The target is a bacterial DUF433 domain-containing protein.

Target sequence: MLTATNIGTLITCSPDVGNGRPMIAGTRTSVSRVVVLYKQGANAEEITRRISHLNLAQVYAALAYYHANRDQIENELAQAEAEYWTLAELHSFATD

Starting nanobody, numbered sequentially along the chain: EVQLVESGGGLVQAGGSLRLSCVASGIILGPYYVAWYRQPPGNERDWVATIDFGVPDYADSVKGRFTVSRDNAKNTLYLQMNSLEPEDTATYYCWDDGNEIWGQGTLVTVSS

Predicted complex (target, then binder):
């Protein structure tokens, strides 16, 4: 009898972890953290090196979740970025 | 001249408190994932606390004693450390995941 991982269980949304945000199950790593690295150009292997407690199955599950739920994740990113870009514009004239 | 600079470390007696600061210079502290790590003498760098898309999280060993926060107007990440114990002795580093940059570290020594 072979045992197989239910891939759907690799991502969880529990109010007890990450305030109900999509998280990689059994970890404190959010899907959005993985997605930021991916959108910055890292592939799955690079992401596992940067977040060294993750394996490839976990990273691919996060990316699959993102592609299946793009509006949800993109809205999270946009909210975080709105304040950042306002402050980056103000600070860009003060830094070298 | 892009850098993160930690400060606020020092020698403190057990039970005491310290507030660490990490000021970003030449960049804006990223909005996604920022964290504090620490490296005890002779050991590996360990995760301490994170702000992930505005949500704080803590290692079990510091939960309830440490509070992470950020002040975007000051481009600064903070770590409030209360009820310090000798096991908290380490060099503390800040990390900005989106900008891929470490700070240089600030030493915290907790004496009994």
């Amino acid at each position: 009898m072979l045992t197989a991982t239910n891939i759907g269980t690799l991502i969880t949304c529990s109010p007890d972890v990450g305030n109900g945000r999509p998280m990689i199950a059994g970890t404190r790593t959010s899907v959005s953290r993985v997605v930021v690295l991916y959108k910055q150009g890292a592939n799955a292997e690079e992401i596992t090196r940067r977040i060294s407690h993750l394996n490839l199955a976990q990273v691919y599950a996060a990316l699959a979740y993102y592609h299946a739920n793009r509006d949800q994740i993109e809205n999270e990113l946009a909210q975080a970025e709105a304040e950042y870009w306002t402050l980056a514009e103000l600070h860009s004239f003060a830094t070298d | 001249e892009v850098q993160l600079v930690e400060s606020g470390g020092g020698l403190v007696q057990a039970g005491g408190s310290l507030r660490l600061s990490c000021v970003a210079s030449g960049i804006i502290l990223g909005p996604y994932y920022v964290a504090w790590y620490r490296q005890p003498p002779g050991n590996e760098r360990d995760w301490v606390a994170t702000i992930d898309f505005g949500v704080p999280d803590y290692a079990d060993s510091v939960k309830g004693r440490f509070t992470v926060s950020r002040d975007n107007a000051k481009n600064t990440l903070y770590l409030q450390m209360n009820s310090l114990e000798p096991e908290d002795t380490a060099t503390y580093y800040c990390w900005d995941d989106g900008n891929e940059i470490w700070g240089q570290g600030t030493l915290v020594t907790v004496s009994s």

All structures and binding changes described here are computational predictions, unconfirmed by measurement.

What does Y33F+D52N+Y58K do to the starting nanobody, the first incumbent? Binder Y33 lies against and hydrogen-bonds to target R33. Binder D52 forms a salt bridge with target R21 and a hydrogen bond with S30, while binder Y58 grazes target R28.

Prediction: The modelled interaction gets much weaker, and no reliable pose emerges. Losing a hydroxyl and an acid while adding a lysine probably suits this arginine-rich surface poorly, though the effects cannot be separated.

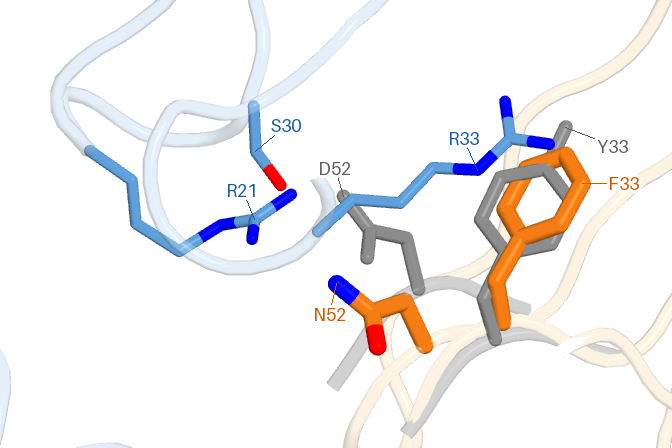
D52N and Y33F, overlaid on the earlier design's pose near target R21, S30 and R33, with old side chains gray, new ones orange and target residues blue. The close-ups each come from a single predicted structure, whose polar contacts are dashed; the text follows the consensus of the predictions, so the two can differ.

How does D52E fare alone? It lengthens the CDR2 acid that holds target R21 and S30 by one methylene.

Prediction: Predicted affinity decreases sharply. E52 keeps both partners, but hydrogen bonds from binder Y33 to target R33 and from binder G98 to target Q40 disappear. In these surroundings, the longer acid may nudge the other loops out of register.

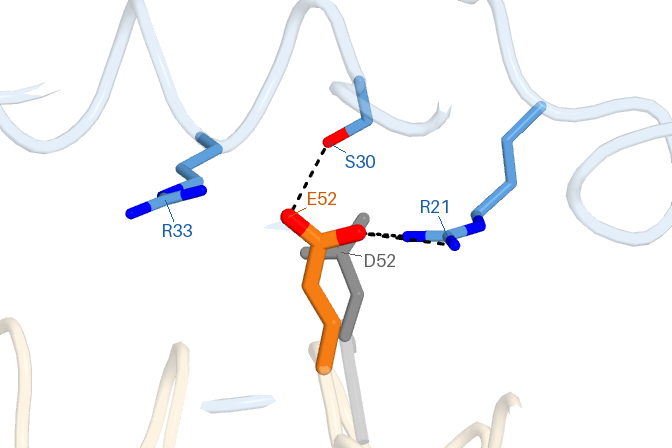
D52E beside target R21, S30 and R33.

What happens with G26H+D52W+V55H? Binder G26 has no steady partner, D52 binds target R21 and S30, and binder V55 rests against that same arginine.

Prediction: The combination is predicted to weaken binding greatly, leaving no dependable pose. Replacing a small acid with a bulky, uncharged ring is a plausible cause, although either histidine could contribute.

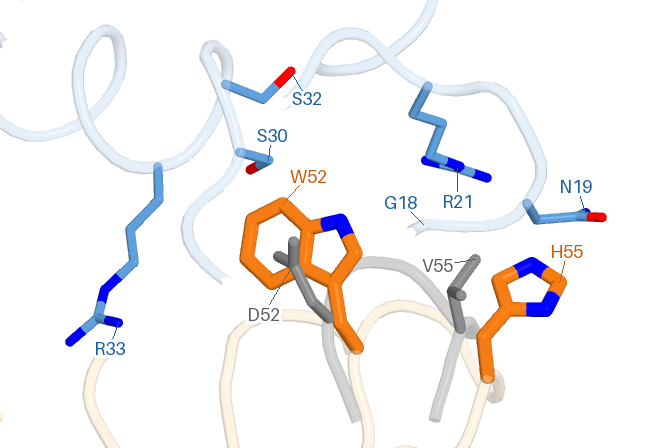
D52W and V55H near target N19, R21, S30 and R33.

How does the target respond to Y32R? In CDR1, Y32 touches target V36 and E81, hydrogen-bonding to the latter.

Prediction: The modelled interaction gets weaker. Despite its opposite charge, the arginine forms no lasting contact with target E81 or any other target residue, and binder G98 loses its bond to target Q40. The ring's contacts apparently go without adequate replacement.

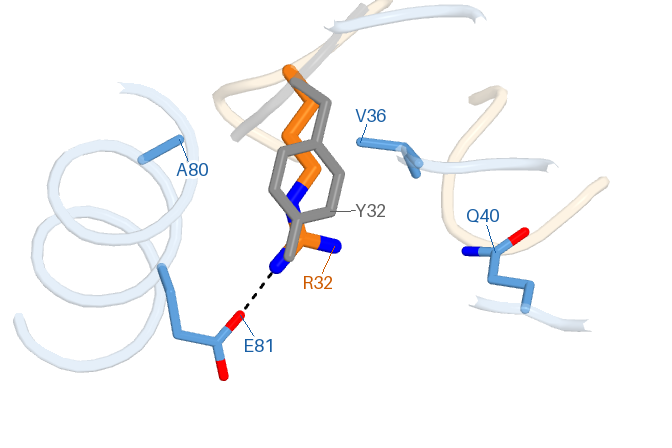
Y32R near target V36, Q40, A80 and E81.

What follows from Y32V+D97S? Binder Y32 contacts target V36 and E81. In CDR3, D97 forms salt bridges with target R33 and R50, plus a backbone hydrogen bond to R50.

Prediction: This variant is far inferior by the score and has no trustworthy pose. Serine cannot form salt bridges, which probably matters here, but the loss of the tyrosine may matter too.

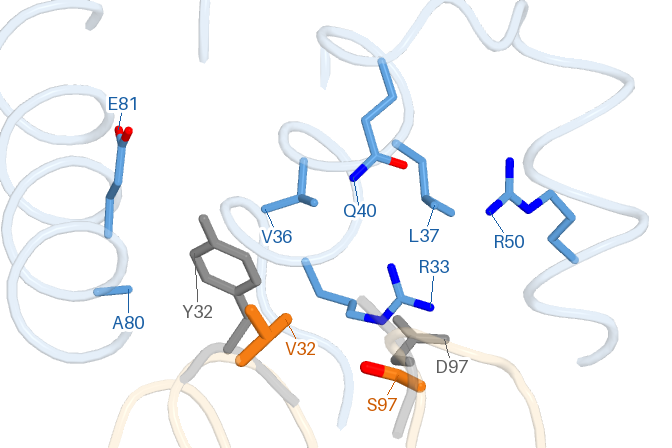
D97S and Y32V near target R33, V36, R50 and E81.

What is the effect of D57E? Binder D57 pairs its charge with target R28.

Prediction: Predicted affinity decreases. E57 keeps the salt bridge and also lies along the arginine, so the contacts do not explain the decline.

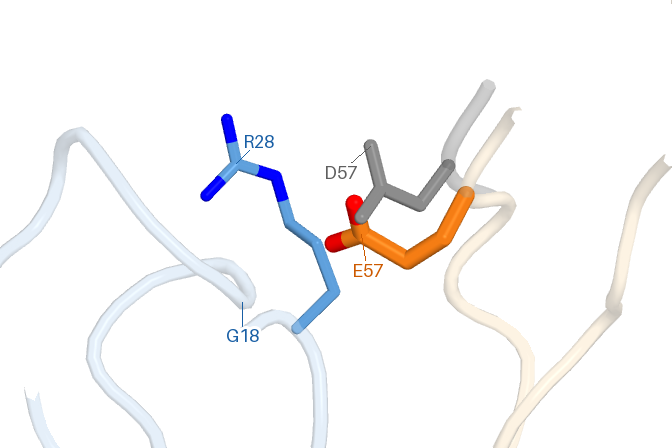
D57E beside target G18 and R28.

How does D97E compare? The original aspartate bridges target R33 and R50 and reaches R50 through its backbone as well.

Prediction: The change is predicted to strengthen binding, and this design becomes the incumbent. E97 keeps the R33 salt bridge, gives up R50 and touches target L37. Binder E100 retains its own salt bridge to target R50, though it fits less snugly. The extra methylene may help by meeting the leucine while preserving the charge.

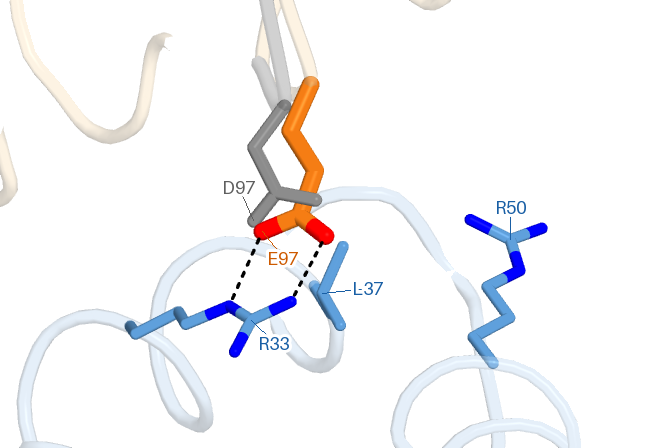
D97E among target R33, L37 and R50.

What does Y33E do to the new incumbent? Binder Y33 lies against target R33.

Prediction: The modelled interaction gets much weaker, with no reliable pose. An acid might seem a natural partner for arginine, but this spot probably depends on the ring's broad surface, and nearby binder acids already supply negative charge.

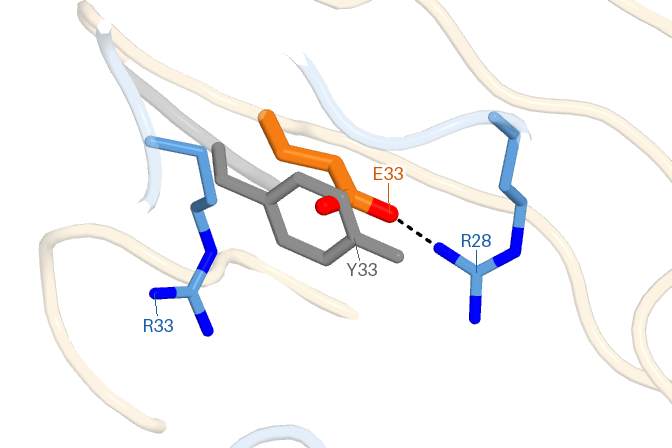
Y33E near target R28 and R33.

What comes of E97D+G98L? Binder E97 engages target R33 and L37, while binder G98 hydrogen-bonds to target Q40 through its backbone.

Prediction: Predicted affinity is about the same, so the incumbent stays. D97 keeps R33 and regains the backbone bond to target R50. L98 preserves the Q40 bond and reaches target Y84, while binder Y32 lets go of target E81. Gains and losses may roughly cancel.

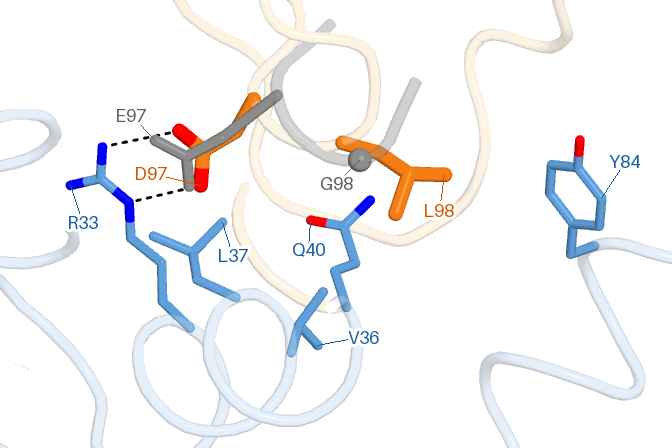
E97D and G98L near target R33, L37, Q40 and Y84.

How does Y32G+V55I+E97D turn out? Binder Y32 contacts target V36, A80 and E81, binder V55 touches target N19 and R21, and binder E97 meets target R33 and L37.

Prediction: Binding is predicted to weaken greatly. I55 keeps valine's partners, but G32 makes no steady contact and D97 loses L37. The space vacated by the tyrosine goes unfilled here, a likely cost that this round does not isolate.

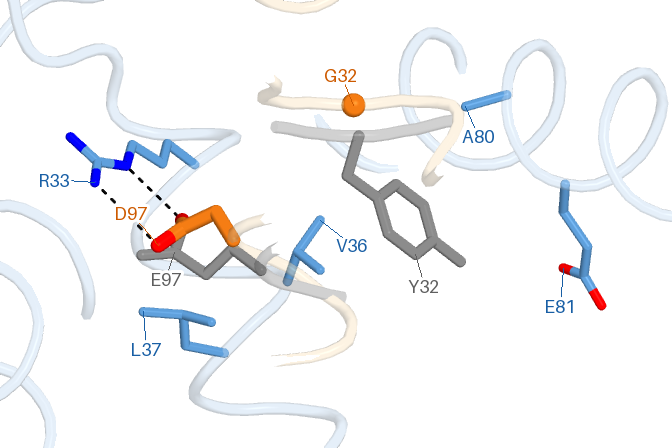
E97D and Y32G near target R33, V36, L37, A80 and E81.

What happens with G26P+D57E+E100P? Binder G26 has no regular target contact, while binder D57 and E100 form salt bridges with target R28 and R50, respectively.

Prediction: Predicted affinity decreases steeply. E57 holds R28 and adds a hydrogen bond to the backbone of target G18, but neither proline engages the target. The R50 salt bridge vanishes, as does binder G98's bond to target Q40, suggesting a disturbed CDR3. D57E was also unfavorable alone.

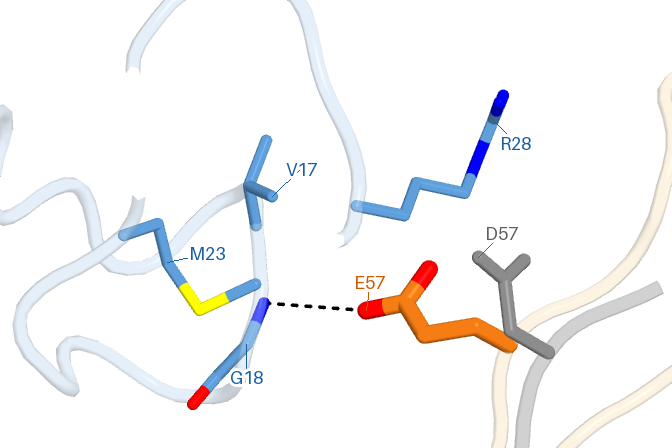
D57E near target V17, G18, M23 and R28.

How does the target take D52T+E100D? Binder D52 binds target R21 through both side chain and backbone and hydrogen-bonds to S30. Binder E100 pairs with target R50.

Prediction: The pair is far inferior by the score, and its pose is uncertain. One acid is removed and another shortened, so the hold on both arginines may suffer.

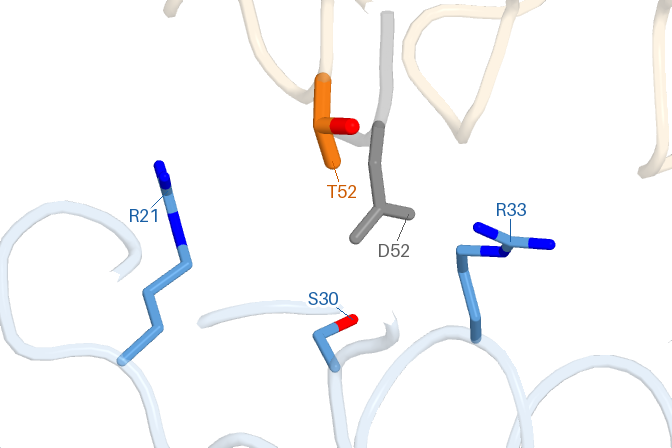
D52T near target R21, S30 and R33.

What does I27L+D52E bring? Binder I27 has no steady target contact, and binder D52 holds target R21 and S30.

Prediction: The modelled interaction gets weaker. L27 only brushes target F93. E52 keeps the salt bridge and the S30 bond and touches target R33, but loses the backbone bond to R21. Binder F53 and V55 slip off target V36 and N19, respectively, suggesting a shift in CDR2.

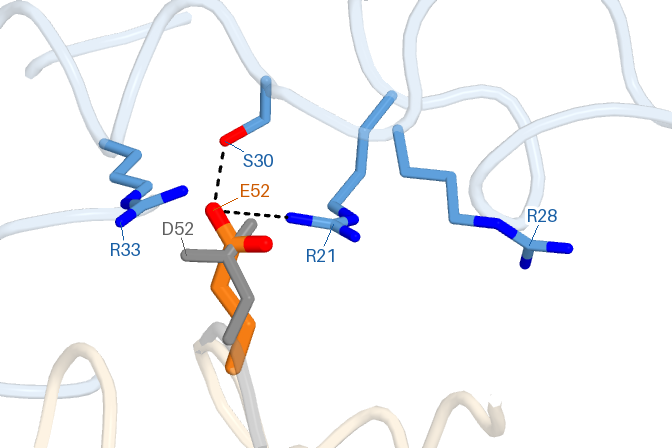
D52E among target R21, R28, S30 and R33.

What is the result of P31L+F53Y+G98L? Binder P31 rests on target A80 and Y84. Binder F53 nestles among target S32, V36, E76, L77 and A80, and binder G98 bonds to target Q40.

Prediction: Predicted affinity decreases greatly. L31 adds target E83, but Y53 leaves S32, V36 and L77 and leans toward target R21. L98 loses the Q40 bond, and binder Y32 releases target E81. The added hydroxyl may fit poorly in phenylalanine's largely nonpolar niche, though it is not tested alone.

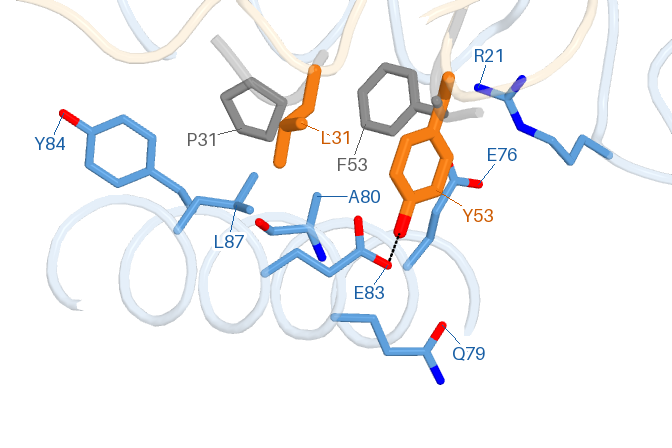
F53Y and P31L near target R21, E76, A80, E83 and Y84.

How does G98L behave by itself? The glycine's only link is its backbone hydrogen bond to target Q40.

Prediction: Modelled binding is essentially unchanged, and the incumbent remains. L98 keeps the bond and gains no steady contact, so a side chain seems tolerated here. The similar result with E97D+G98L also suggests that glutamate's advantage at binder position 97 depends on its neighbors.

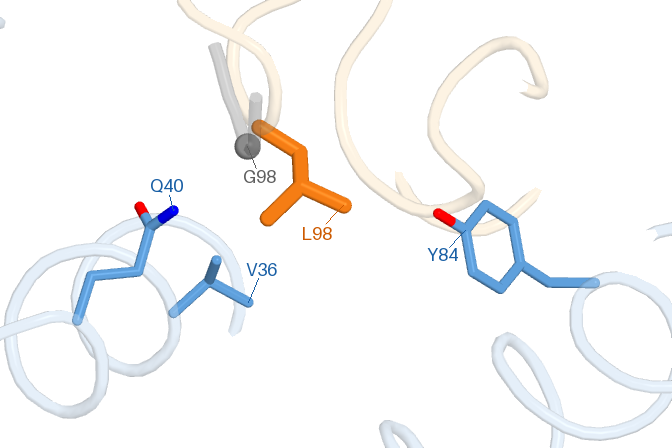
G98L near target V36, Q40 and Y84.

What do we get from I28T+V55F? Binder I28 sits against Y84 and A88 on a target helix, and binder V55 touches N19 and R21 in a target loop.

Prediction: The modelled interaction gets stronger, making this the incumbent, with E97 retained. T28 keeps Y84 and now touches and hydrogen-bonds to target H91. F55 offers valine's former partners a broad ring, which can suit arginine's flat, charged end. Either change, or both, could account for the gain.

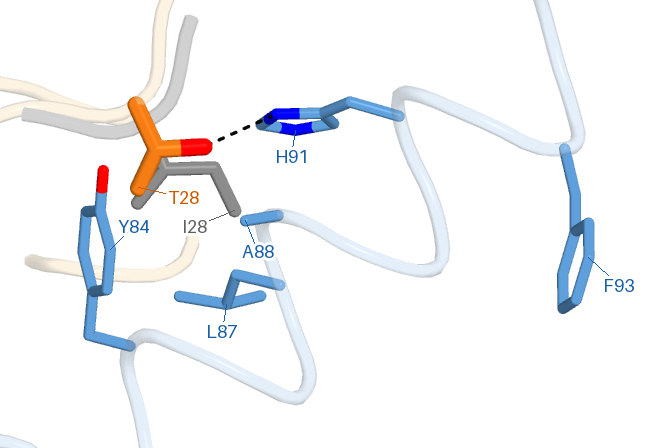
I28T near target Y84, L87, A88 and H91.

How does D52E+G98F compare with this design? Binder D52 binds target R21 and S30, and binder G98 bonds to target Q40.

Prediction: The pair is predicted to weaken binding. F98 keeps the backbone bond and lays its ring against target Q40 and Y84, but E52 loses the R21 salt bridge, retaining S30 and touching target R33. Binder P31 and F53 also lose target A80 and V36, respectively. The new ring may fit only by displacing other parts of the interface.

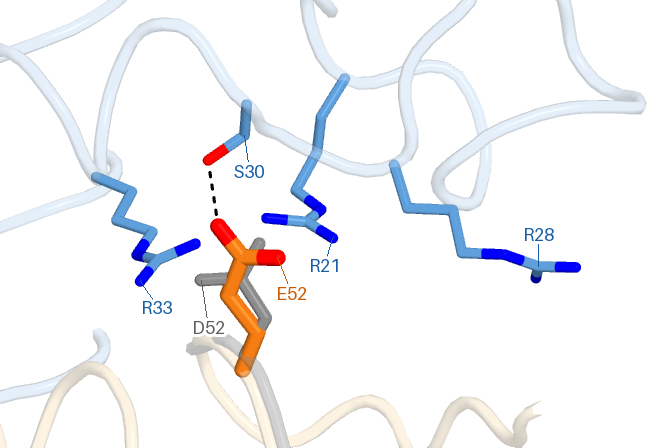
D52E near target R21, R28, S30 and R33.

What about L29W+G98Y? Binder L29 skims target Y84, while binder G98 has its backbone bond to target Q40.

Prediction: This variant is inferior by the score. W29 still only skims Y84. Y98 keeps the bond and settles against target V36 and Q40, but binder T28 loses target H91 altogether. The added bulk may shift CDR1, though which ring is responsible is unclear.

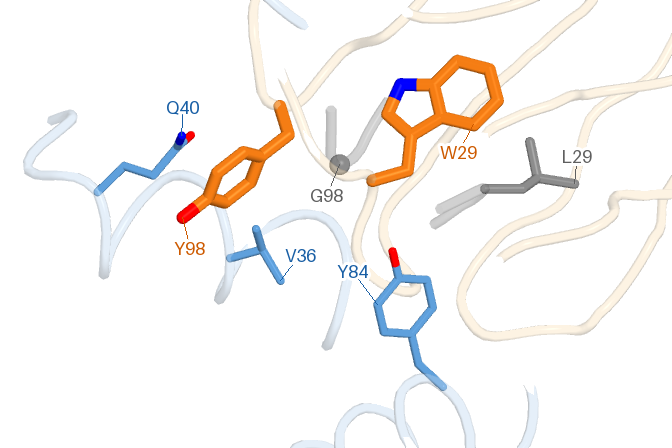
G98Y and L29W near target V36, Q40 and Y84.

What happens with Y32G+D52E+G98F? Binder Y32 contacts target V36 and E81, binder D52 holds target R21 and S30, and binder G98 bonds to target Q40.

Prediction: Predicted affinity increases, and this becomes the incumbent. G32 makes no steady contact, but F98 covers target V36, Q40 and Y84 and keeps its backbone bond. E52 holds both R21 and S30, binder T28 gains target L87, and binder E97 and E100 engage target R50 more closely. Only Y32G separates this variant from the unfavorable D52E+G98F, so removing the tyrosine helps in this setting. It probably makes room for F98 to take over V36, whereas the earlier Y32G variant had no replacement ring.

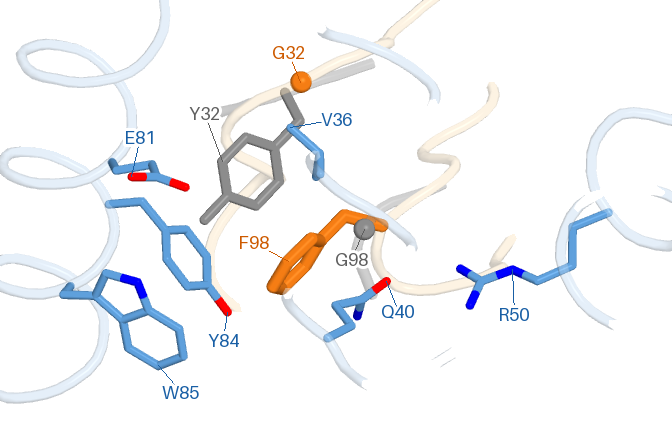
G98F and Y32G near target V36, Q40, E81 and Y84.

That design is the overall best. It carries I28T+Y32G+D52E+V55F+D97E+G98F and is predicted to bind far more strongly than the start, with a confidently modelled interface.

Final sequence: EVQLVESGGGLVQAGGSLRLSCVASGITLGPGYVAWYRQPPGNERDWVATIEFGFPDYADSVKGRFTVSRDNAKNTLYLQMNSLEPEDTATYYCWDEFNEIWGQGTLVTVSS

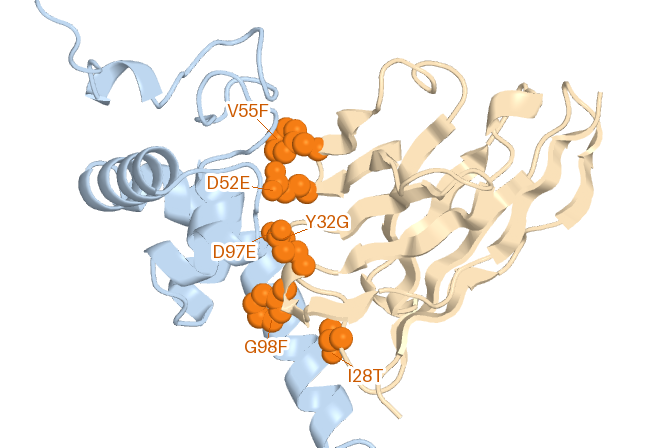
The whole final complex, with the target pale blue, the binder pale orange and side chains that differ from the start as orange spheres.

The predictions favor a binder that meets this target's arginines with acids: position 52 for target R21, 57 and 60 for R28, 97 for R33 and 100 for R50. Length matters as well as charge. Aspartate is preferred at binder 57, and glutamate at 97 can also reach target L37. Glutamate at binder 52 appears in an improved design only alongside G32 and F98.

They also favor rings around those charges, with binder Y33 against target R33 and binder F53 among target V36, L77 and A80. Binder T28, bonding to target H91, and binder F55, against target N19 and R21, are supported as a pair. Target V36 seems best served by a ring from either binder 32 or 98, with the backbone of 98 still bonding to target Q40.

The modelled results argue against removing the interface acids, exchanging binder Y33 for an acid, dropping binder Y32 without a replacement ring, or crowding rings into both 32 and 98. A change that is unfavorable in one setting can be favored once its neighbors change with it.